Researcher: The target is a TraR/DksA family transcriptional regulator from Pseudomonadota.

Target sequence: MSEFEEVKLVLYEMLEELDERLAKITEDVRHTDEPVEKDFSEQATQNENNEVQDYLGNSARTEIAMIKQAISRIDSGEYGVCQVCGEPINIERLKVIPYSNMCVKCASVASH

Starting nanobody sequence: EVQLVESGGGLVQAGGSLRLSCVASGIPIEYLVIAWYRQPPGNERDWVATIRRDGIDYADSVKGRFTVSRDNAKNTLYLQMNSLEPEDTATYYCWDEIMQIWGQGTLVTVSS

The predicted pose of the binder on its target:
């Protein structure tokens, strides 16, 4: 039980770091990819750098979502349980990736 | 799109060494949370190691024998496998934990 309280603190630290990182990525993307309704910018022809930053933003947003879900699962008493099969997730792996939502078995099958 | 391609597998005698590569495309590998998994013939995939921005962690079964490293200039993750044993025989995969992308795998066969 105290183990999950410590994990929750780690998750909040990760979330704060990622929020800052996403804000920097979003600021760069926002400069080049504002909503289509705007009339001003024809600079959508910006370099391939925008495609890489889009992937970085998507990866950061996905990681943030996983962290928030993990925090919610700690609060609801469902943390550490695979979302697919319901078996416990290896605690050593959870220390490495505390927002992991699948056990090793399910992670190995997820590619299907 | 992020793609992961493993290579370097082959036949090696027990006690030998082999280095696997996982080449990423579409995003700089330093921003990825990547794991090595392996699937022995007829068995489930087992976690081997994970590299994050702030550290590398190994499964107990491979500690001291396997080393993960990253070459950002080549966008490549390496798995150096030493003191190989027949039980290390498996198809080795790299896995993007966040975007949930598997590589195609590379077969390692360790003969006695």

Modeller: All structures and binding effects here are computed, not measured, so they may be mistaken.

Researcher: Numbering each chain sequentially, what do Ile98Thr and Met99Tyr do in the binder's CDR3?

Modeller: Predicted binding is greatly reduced, and the variant has no reliable placement. Originally, binder Ile98 rests against target Ser59, Thr62, Glu63 and Tyr99, and binder Met99 against target Ser59. A smaller, polar threonine beside a rigid ring may fit this largely helical surface poorly. The starting design remains the reference.

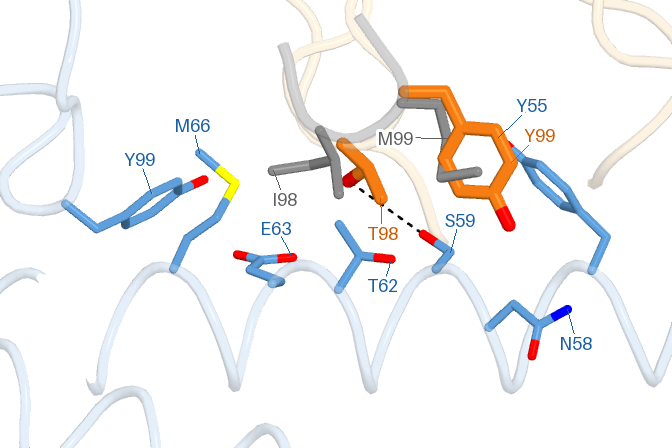
Ile98Thr and Met99Tyr near target Tyr55, Ser59, Thr62, Glu63 and Tyr99, with old side chains gray, new ones orange and target residues blue. Here and below, any dashes link polar atoms that lie close in one sampled model; a bond that most other predictions lack is treated as absent in the text.

Researcher: What about Asp57Gly in CDR2 with Gln100Arg in CDR3?

Modeller: The modelled interface improves greatly, making this the reference. Binder Asp57 lay against target Val96, while glycine only grazes Val96 and Glu92. Binder Gln100 brushed target Asn101 and Met102; arginine brushes Met102, Ala110 and Ser111. Binder Trp47 gains packing on target Arg93 and Val104. Removing an acid near target Glu92 may help, but neither swap can be credited alone.

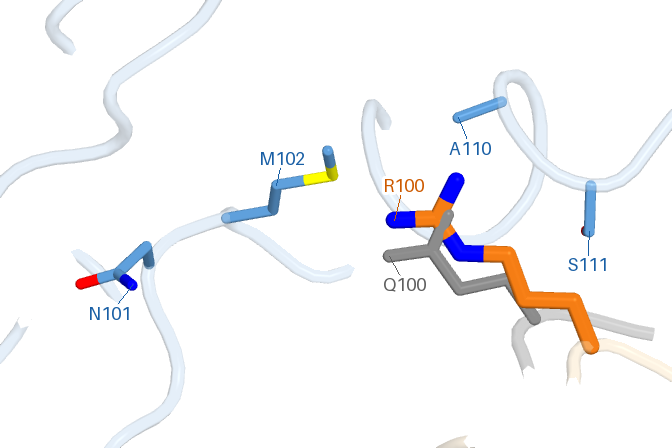
Gln100Arg with target Asn101, Met102, Ala110 and Ser111.

Researcher: Next is Tyr31Phe in CDR1 with Ile56Thr in CDR2.

Modeller: Predicted binding is essentially unchanged, so the reference stands. The ring at binder position 31 moves from target Leu56 to Arg21, and binder Pro28 takes up contact with Leu56. Binder position 56 only skims target Val96 with either residue. The tyrosine hydroxyl appears dispensable.

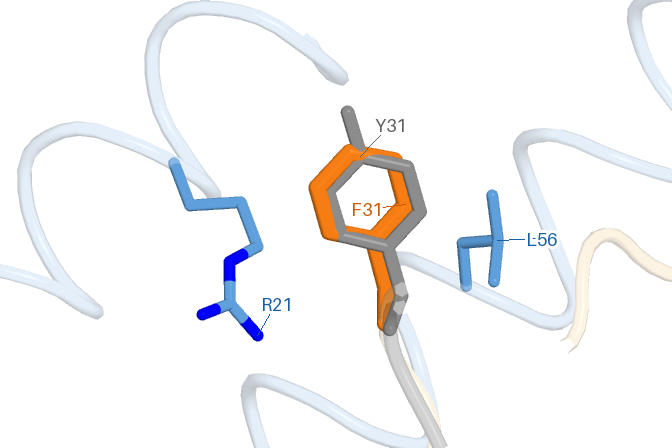
Tyr31Phe with target Arg21 and Leu56.

Researcher: How do Arg52Tyr and Tyr58Phe, both in CDR2, fare?

Modeller: They come out behind in the prediction. Binder Arg52 touches target Met14 and Tyr99 and hydrogen-bonds to the backbone of target Val96. Tyrosine keeps the packing but bonds to target Glu63 instead. Binder position 58 hardly reaches target Glu92 either way. Losing the backbone bond may be the cost, though the second swap could contribute.

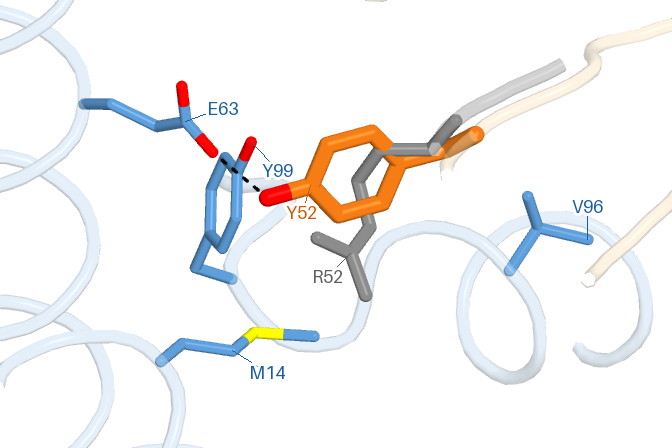
Arg52Tyr with target Met14, Glu63, Val96 and Tyr99.

Researcher: And Arg52His, paired with Asp96Thr in CDR3?

Modeller: That variant ranks about level, and the reference stays. Histidine retains both the packing and the bond to the target's Val96 backbone, suggesting that a well-placed donor matters more than arginine's charge. Binder Asp96 hydrogen-bonds to target Tyr55, whereas threonine makes no lasting contact, so that bond seems expendable in this combination.

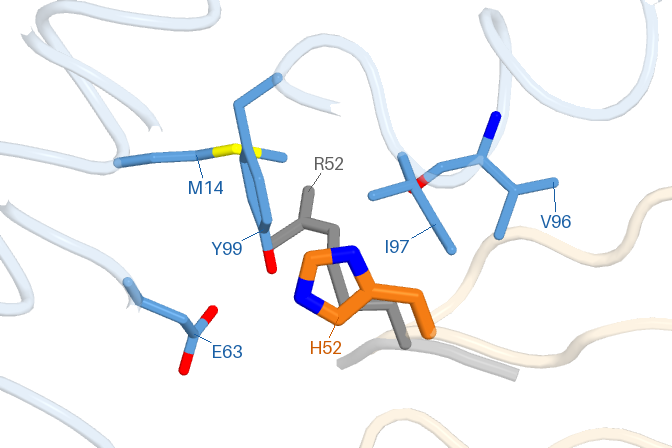
Arg52His with target Met14, Glu63, Val96, Ile97 and Tyr99.

Researcher: What happens with Gly57Tyr in CDR2 and Arg100Val in CDR3?

Modeller: The modelled interaction gets much weaker. The new tyrosine lies on target Val96, which glycine only grazed, and the valine meets target Ala107 in place of arginine's light contacts. Meanwhile binder Val33, Trp47 and Arg52 lose their packing on target Ile97, Val104 and Met14, respectively, and other contacts form. The bulky ring or the lost charge may unsettle the fit.

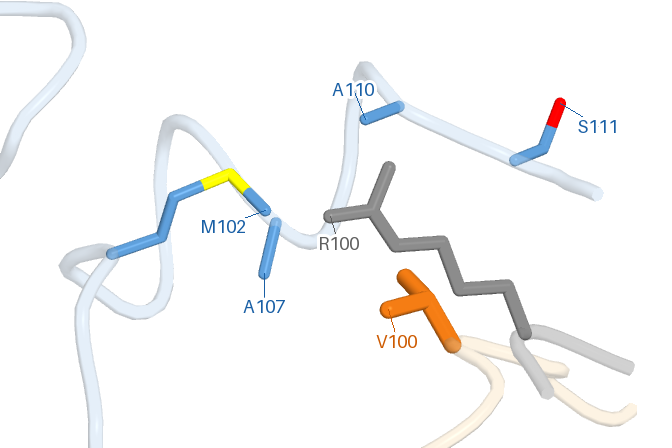
Arg100Val with target Met102, Ala107, Ala110 and Ser111.

Researcher: Suppose we take Tyr31Glu in CDR1 and Glu97Arg in CDR3.

Modeller: This ranks far worse, with no dependable arrangement of the complex. In the reference, binder Glu97 forms a salt bridge with target Arg93 and touches target Ile97. Arginine would put two positive charges together, a plausible cause. However, glutamate at binder position 31 also replaces a ring that covered the hydrophobic target Leu56.

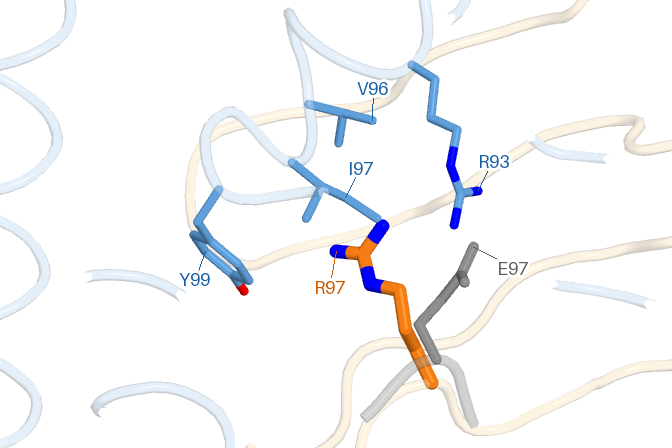
Glu97Arg, with the variant laid onto the earlier design's pose, beside target Arg93, Val96, Ile97 and Tyr99.

Researcher: Where do Gly26Val in CDR1 and Ile101Phe in CDR3 land?

Modeller: About even in the prediction, so neither is kept. Binder Gly26 just skirted target Val52, and valine leans on target Glu51. Binder Ile101 sat against target Tyr55, while phenylalanine meets the target's terminal His112. The larger side chains find different partners without apparent benefit.

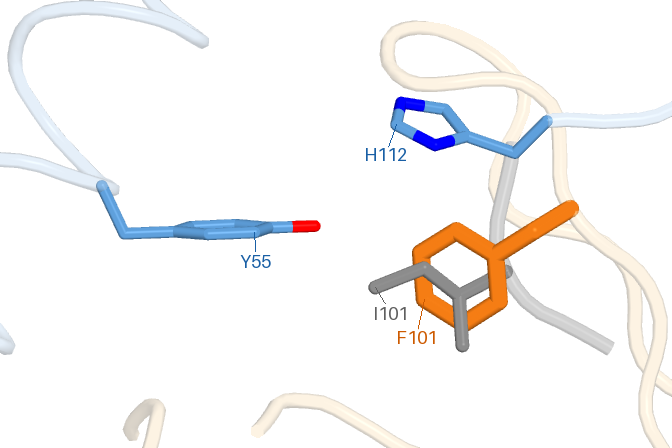
Ile101Phe with target Tyr55 and His112.

Researcher: What of Ile34Leu in CDR1 with Gly55Leu in CDR2?

Modeller: Predicted binding is improved, and this becomes the reference. Binder position 34 has no persistent target contact before or after. Binder Leu55 settles against target Val96, which glycine scarcely reached, and binder Tyr31 shifts from target Leu56 to Arg21. Covering an exposed valine with a hydrophobic side chain is a reasonable explanation, though Leu34 could act indirectly within the binder.

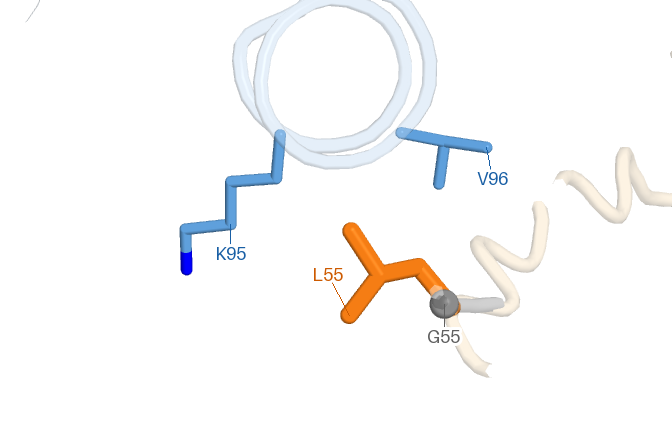
Gly55Leu with target Lys95 and Val96.

Researcher: Now Glu97Met and Met99Phe, both in CDR3?

Modeller: The modelled interface deteriorates sharply. Methionine at binder position 97 touches target Met66, Ile97 and Tyr99 but cannot form the salt bridge to Arg93. Binder Met99 stretched across target Tyr55, Asn58 and Ser59, while phenylalanine keeps only Tyr55. Binder Ile98 also parts from target Tyr99. The added hydrophobic contact apparently fails to replace the charge pairing and flexible fit.

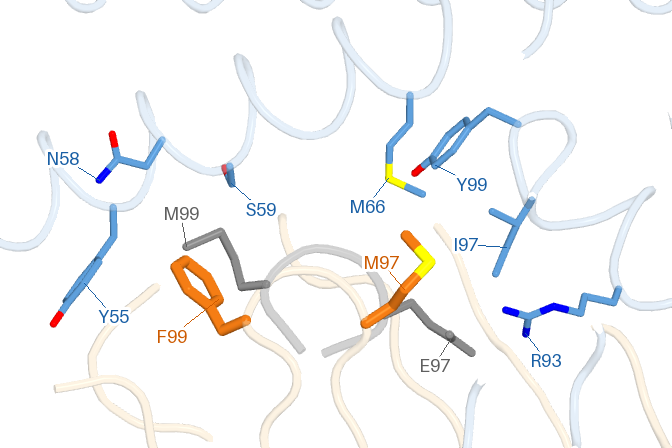
Met99Phe and Glu97Met with target Tyr55, Asn58, Ser59, Met66, Arg93, Ile97 and Tyr99.

Researcher: In the same loop, what do Asp96Tyr and Ile98His give?

Modeller: A variant that ranks worse. Binder position 96 switches its hydrogen bond from target Tyr55 to Ser59. Binder His98 touches and bonds to target Tyr99, but gives up isoleucine's contacts with Ser59, Thr62 and Glu63. Binder Met99 also loses target Asn58 and Ser59. The polar bonds probably do not repay the lost packing along this helix.

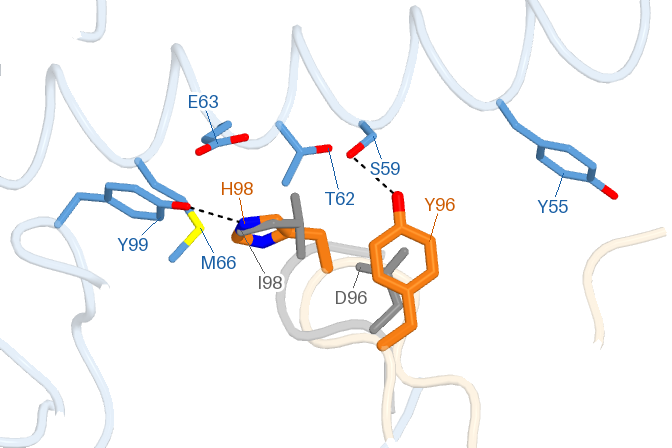
Ile98His and Asp96Tyr with target Tyr55, Ser59, Thr62, Glu63, Met66 and Tyr99.

Researcher: How about Ile27Leu in CDR1 and Ile51Lys in CDR2?

Modeller: Predicted binding holds steady, as does the reference. Leucine keeps isoleucine's contacts with target Val52 and Tyr55 and adds Leu56, so either aliphatic shape seems to suit that hydrophobic patch. Binder position 51 stays at the fringe of target Val96. Binder Leu55 loses its packing on Val96 with no net penalty, a caution against making too much of that contact.

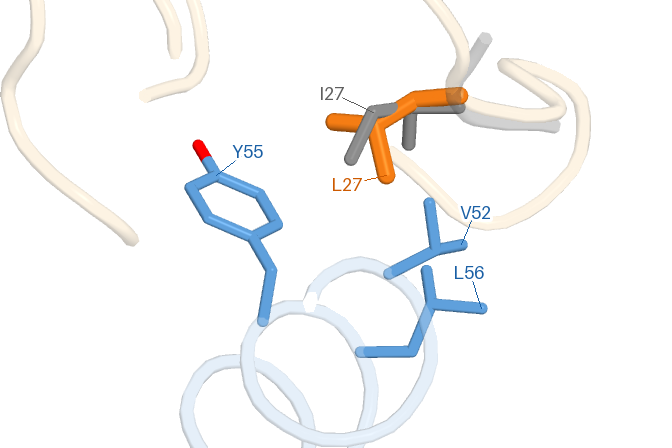
Ile27Leu with target Val52, Tyr55 and Leu56.

Researcher: What follows from Arg53Ser and Leu55Phe in CDR2?

Modeller: They rank much the same as the reference and are not kept. Binder Arg53 pairs with target Glu17 but also sits near the positive target Arg21. Serine loses attraction and repulsion together, and these may cancel. Phenylalanine covers target Val96 as leucine does.

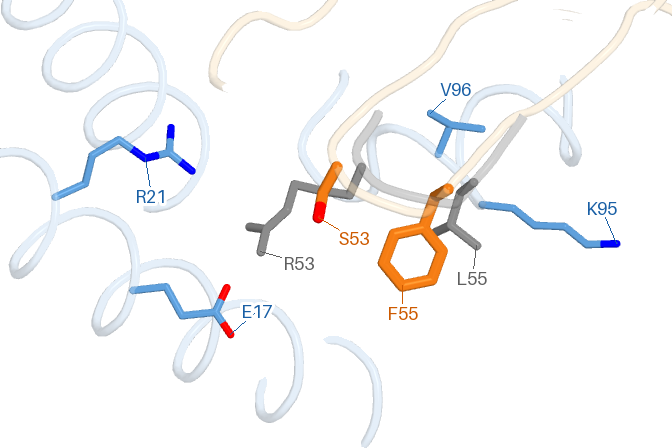
Leu55Phe and Arg53Ser with target Glu17, Arg21, Lys95 and Val96.

Researcher: And Ile27Tyr in CDR1 together with Arg100Tyr in CDR3?

Modeller: The modelled interaction gets weaker. Binder Tyr27 keeps target Tyr55 but loses Val52. In the current reference, binder Arg100 lies along target Ala107 and Ala110 and hydrogen-bonds to the Ala107 backbone. Tyrosine touches target Met102 and Ala110 without that bond. Either the reduced CDR1 packing or the loss of a flexible, positive side chain could be responsible.

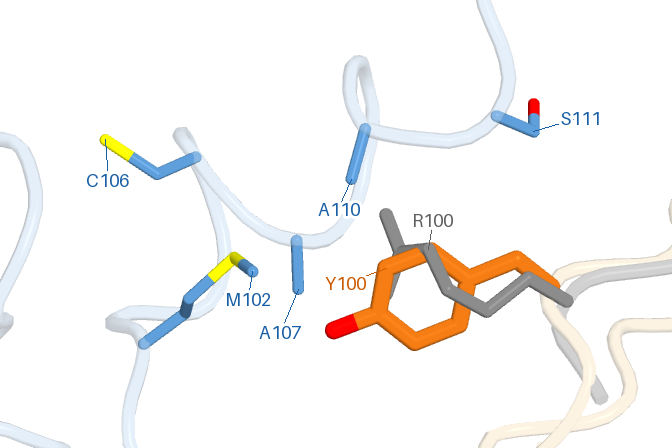
Arg100Tyr with target Met102, Cys106, Ala107, Ala110 and Ser111.

Researcher: What do Asp54Glu and Ile56Thr do in CDR2?

Modeller: The prediction shows no real change, and the reference is retained. Neither acid at binder position 54 makes steady contact with the target, and position 56 again only skims target Val96. Both side chains seem peripheral to the interface.

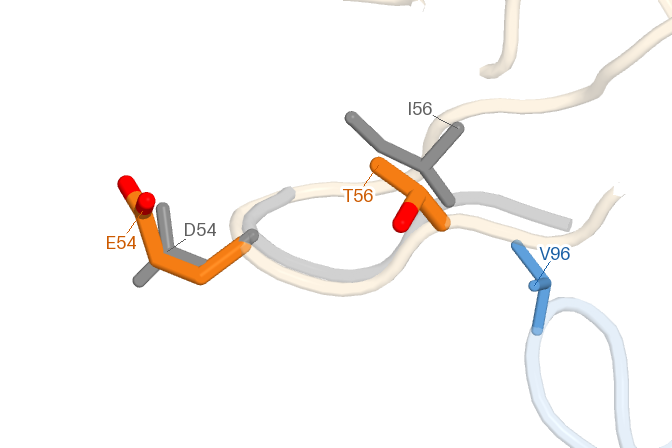
Ile56Thr and Asp54Glu with target Val96.

Researcher: Then Ile56Arg in CDR2 with Arg100Lys in CDR3?

Modeller: Predicted binding is about unchanged, so neither carries forward. Binder Arg56 reaches target Val96 no better than isoleucine. Binder Lys100 loses the bond to target Ala107 and merely brushes Ala110 and His112. That bond therefore looks optional; length or positive charge may matter more, although the contacts do not show why.

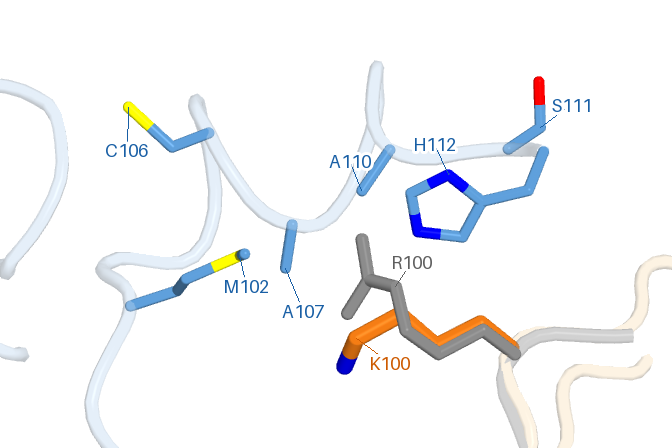
Arg100Lys with target Met102, Cys106, Ala107, Ala110, Ser111 and His112.

Researcher: What about Gly57Lys in CDR2 and Ile101Val in CDR3?

Modeller: The variant comes out level in the prediction and does not displace the reference. Lysine extends over target Glu92, Lys95 and Val96, so binder position 57 can accommodate more than glycine. The shorter valine nearly loses target Tyr55. Binder Arg52 exchanges its backbone bond to target Val96 for salt bridges with Glu17 and Glu63, so gains and losses may balance.

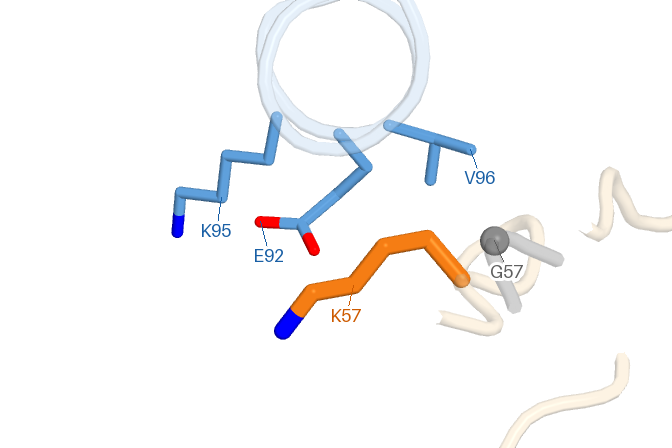
Gly57Lys with target Glu92, Lys95 and Val96.

Researcher: Which design is best overall?

Modeller: The one carrying Ile34Leu, Gly55Leu, Asp57Gly and Gln100Arg. It ranks far better than the start, and its interface is predicted with confidence.

Its sequence: EVQLVESGGGLVQAGGSLRLSCVASGIPIEYLVLAWYRQPPGNERDWVATIRRDLIGYADSVKGRFTVSRDNAKNTLYLQMNSLEPEDTATYYCWDEIMRIWGQGTLVTVSS

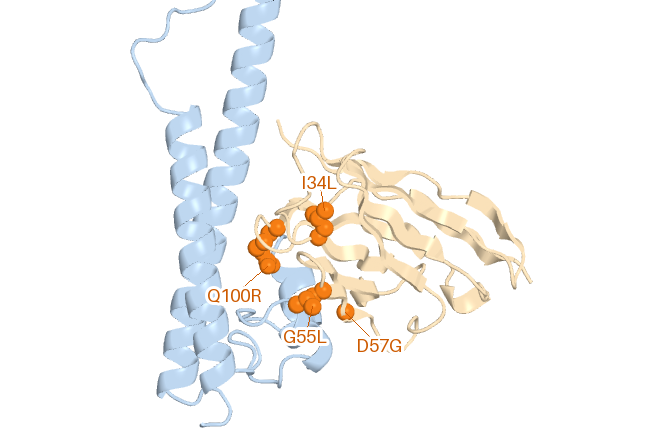
The whole final complex, with the target pale blue, the binder pale orange and side chains that differ from the start as orange spheres.

Researcher: What does this target want from a binder?

Modeller: The predictions favor an intact CDR3 core: acidic Glu97 facing target Arg93, branched hydrophobic Ile98 against target Ser59, Thr62, Glu63 and Tyr99, and flexible Met99 along target Tyr55, Asn58 and Ser59. Every variant altering that core falls behind, although the swaps always come in pairs, so individual roles remain inferences.

Around target Val96, they favor arginine or histidine at binder position 52, able to bond to the backbone, leucine or phenylalanine at 55, and glycine or lysine at 57. Binder position 27 suits isoleucine or leucine against target Val52 and Tyr55, and position 100 suits arginine or lysine near target Ala110. Binder positions 51, 53, 54 and 56 appear tolerant.

They argue against neutralizing or reversing the charge at binder position 97, putting polar residues at 98 or rings at 99, and, less certainly, placing tyrosine at 27, 52, 57 or 100.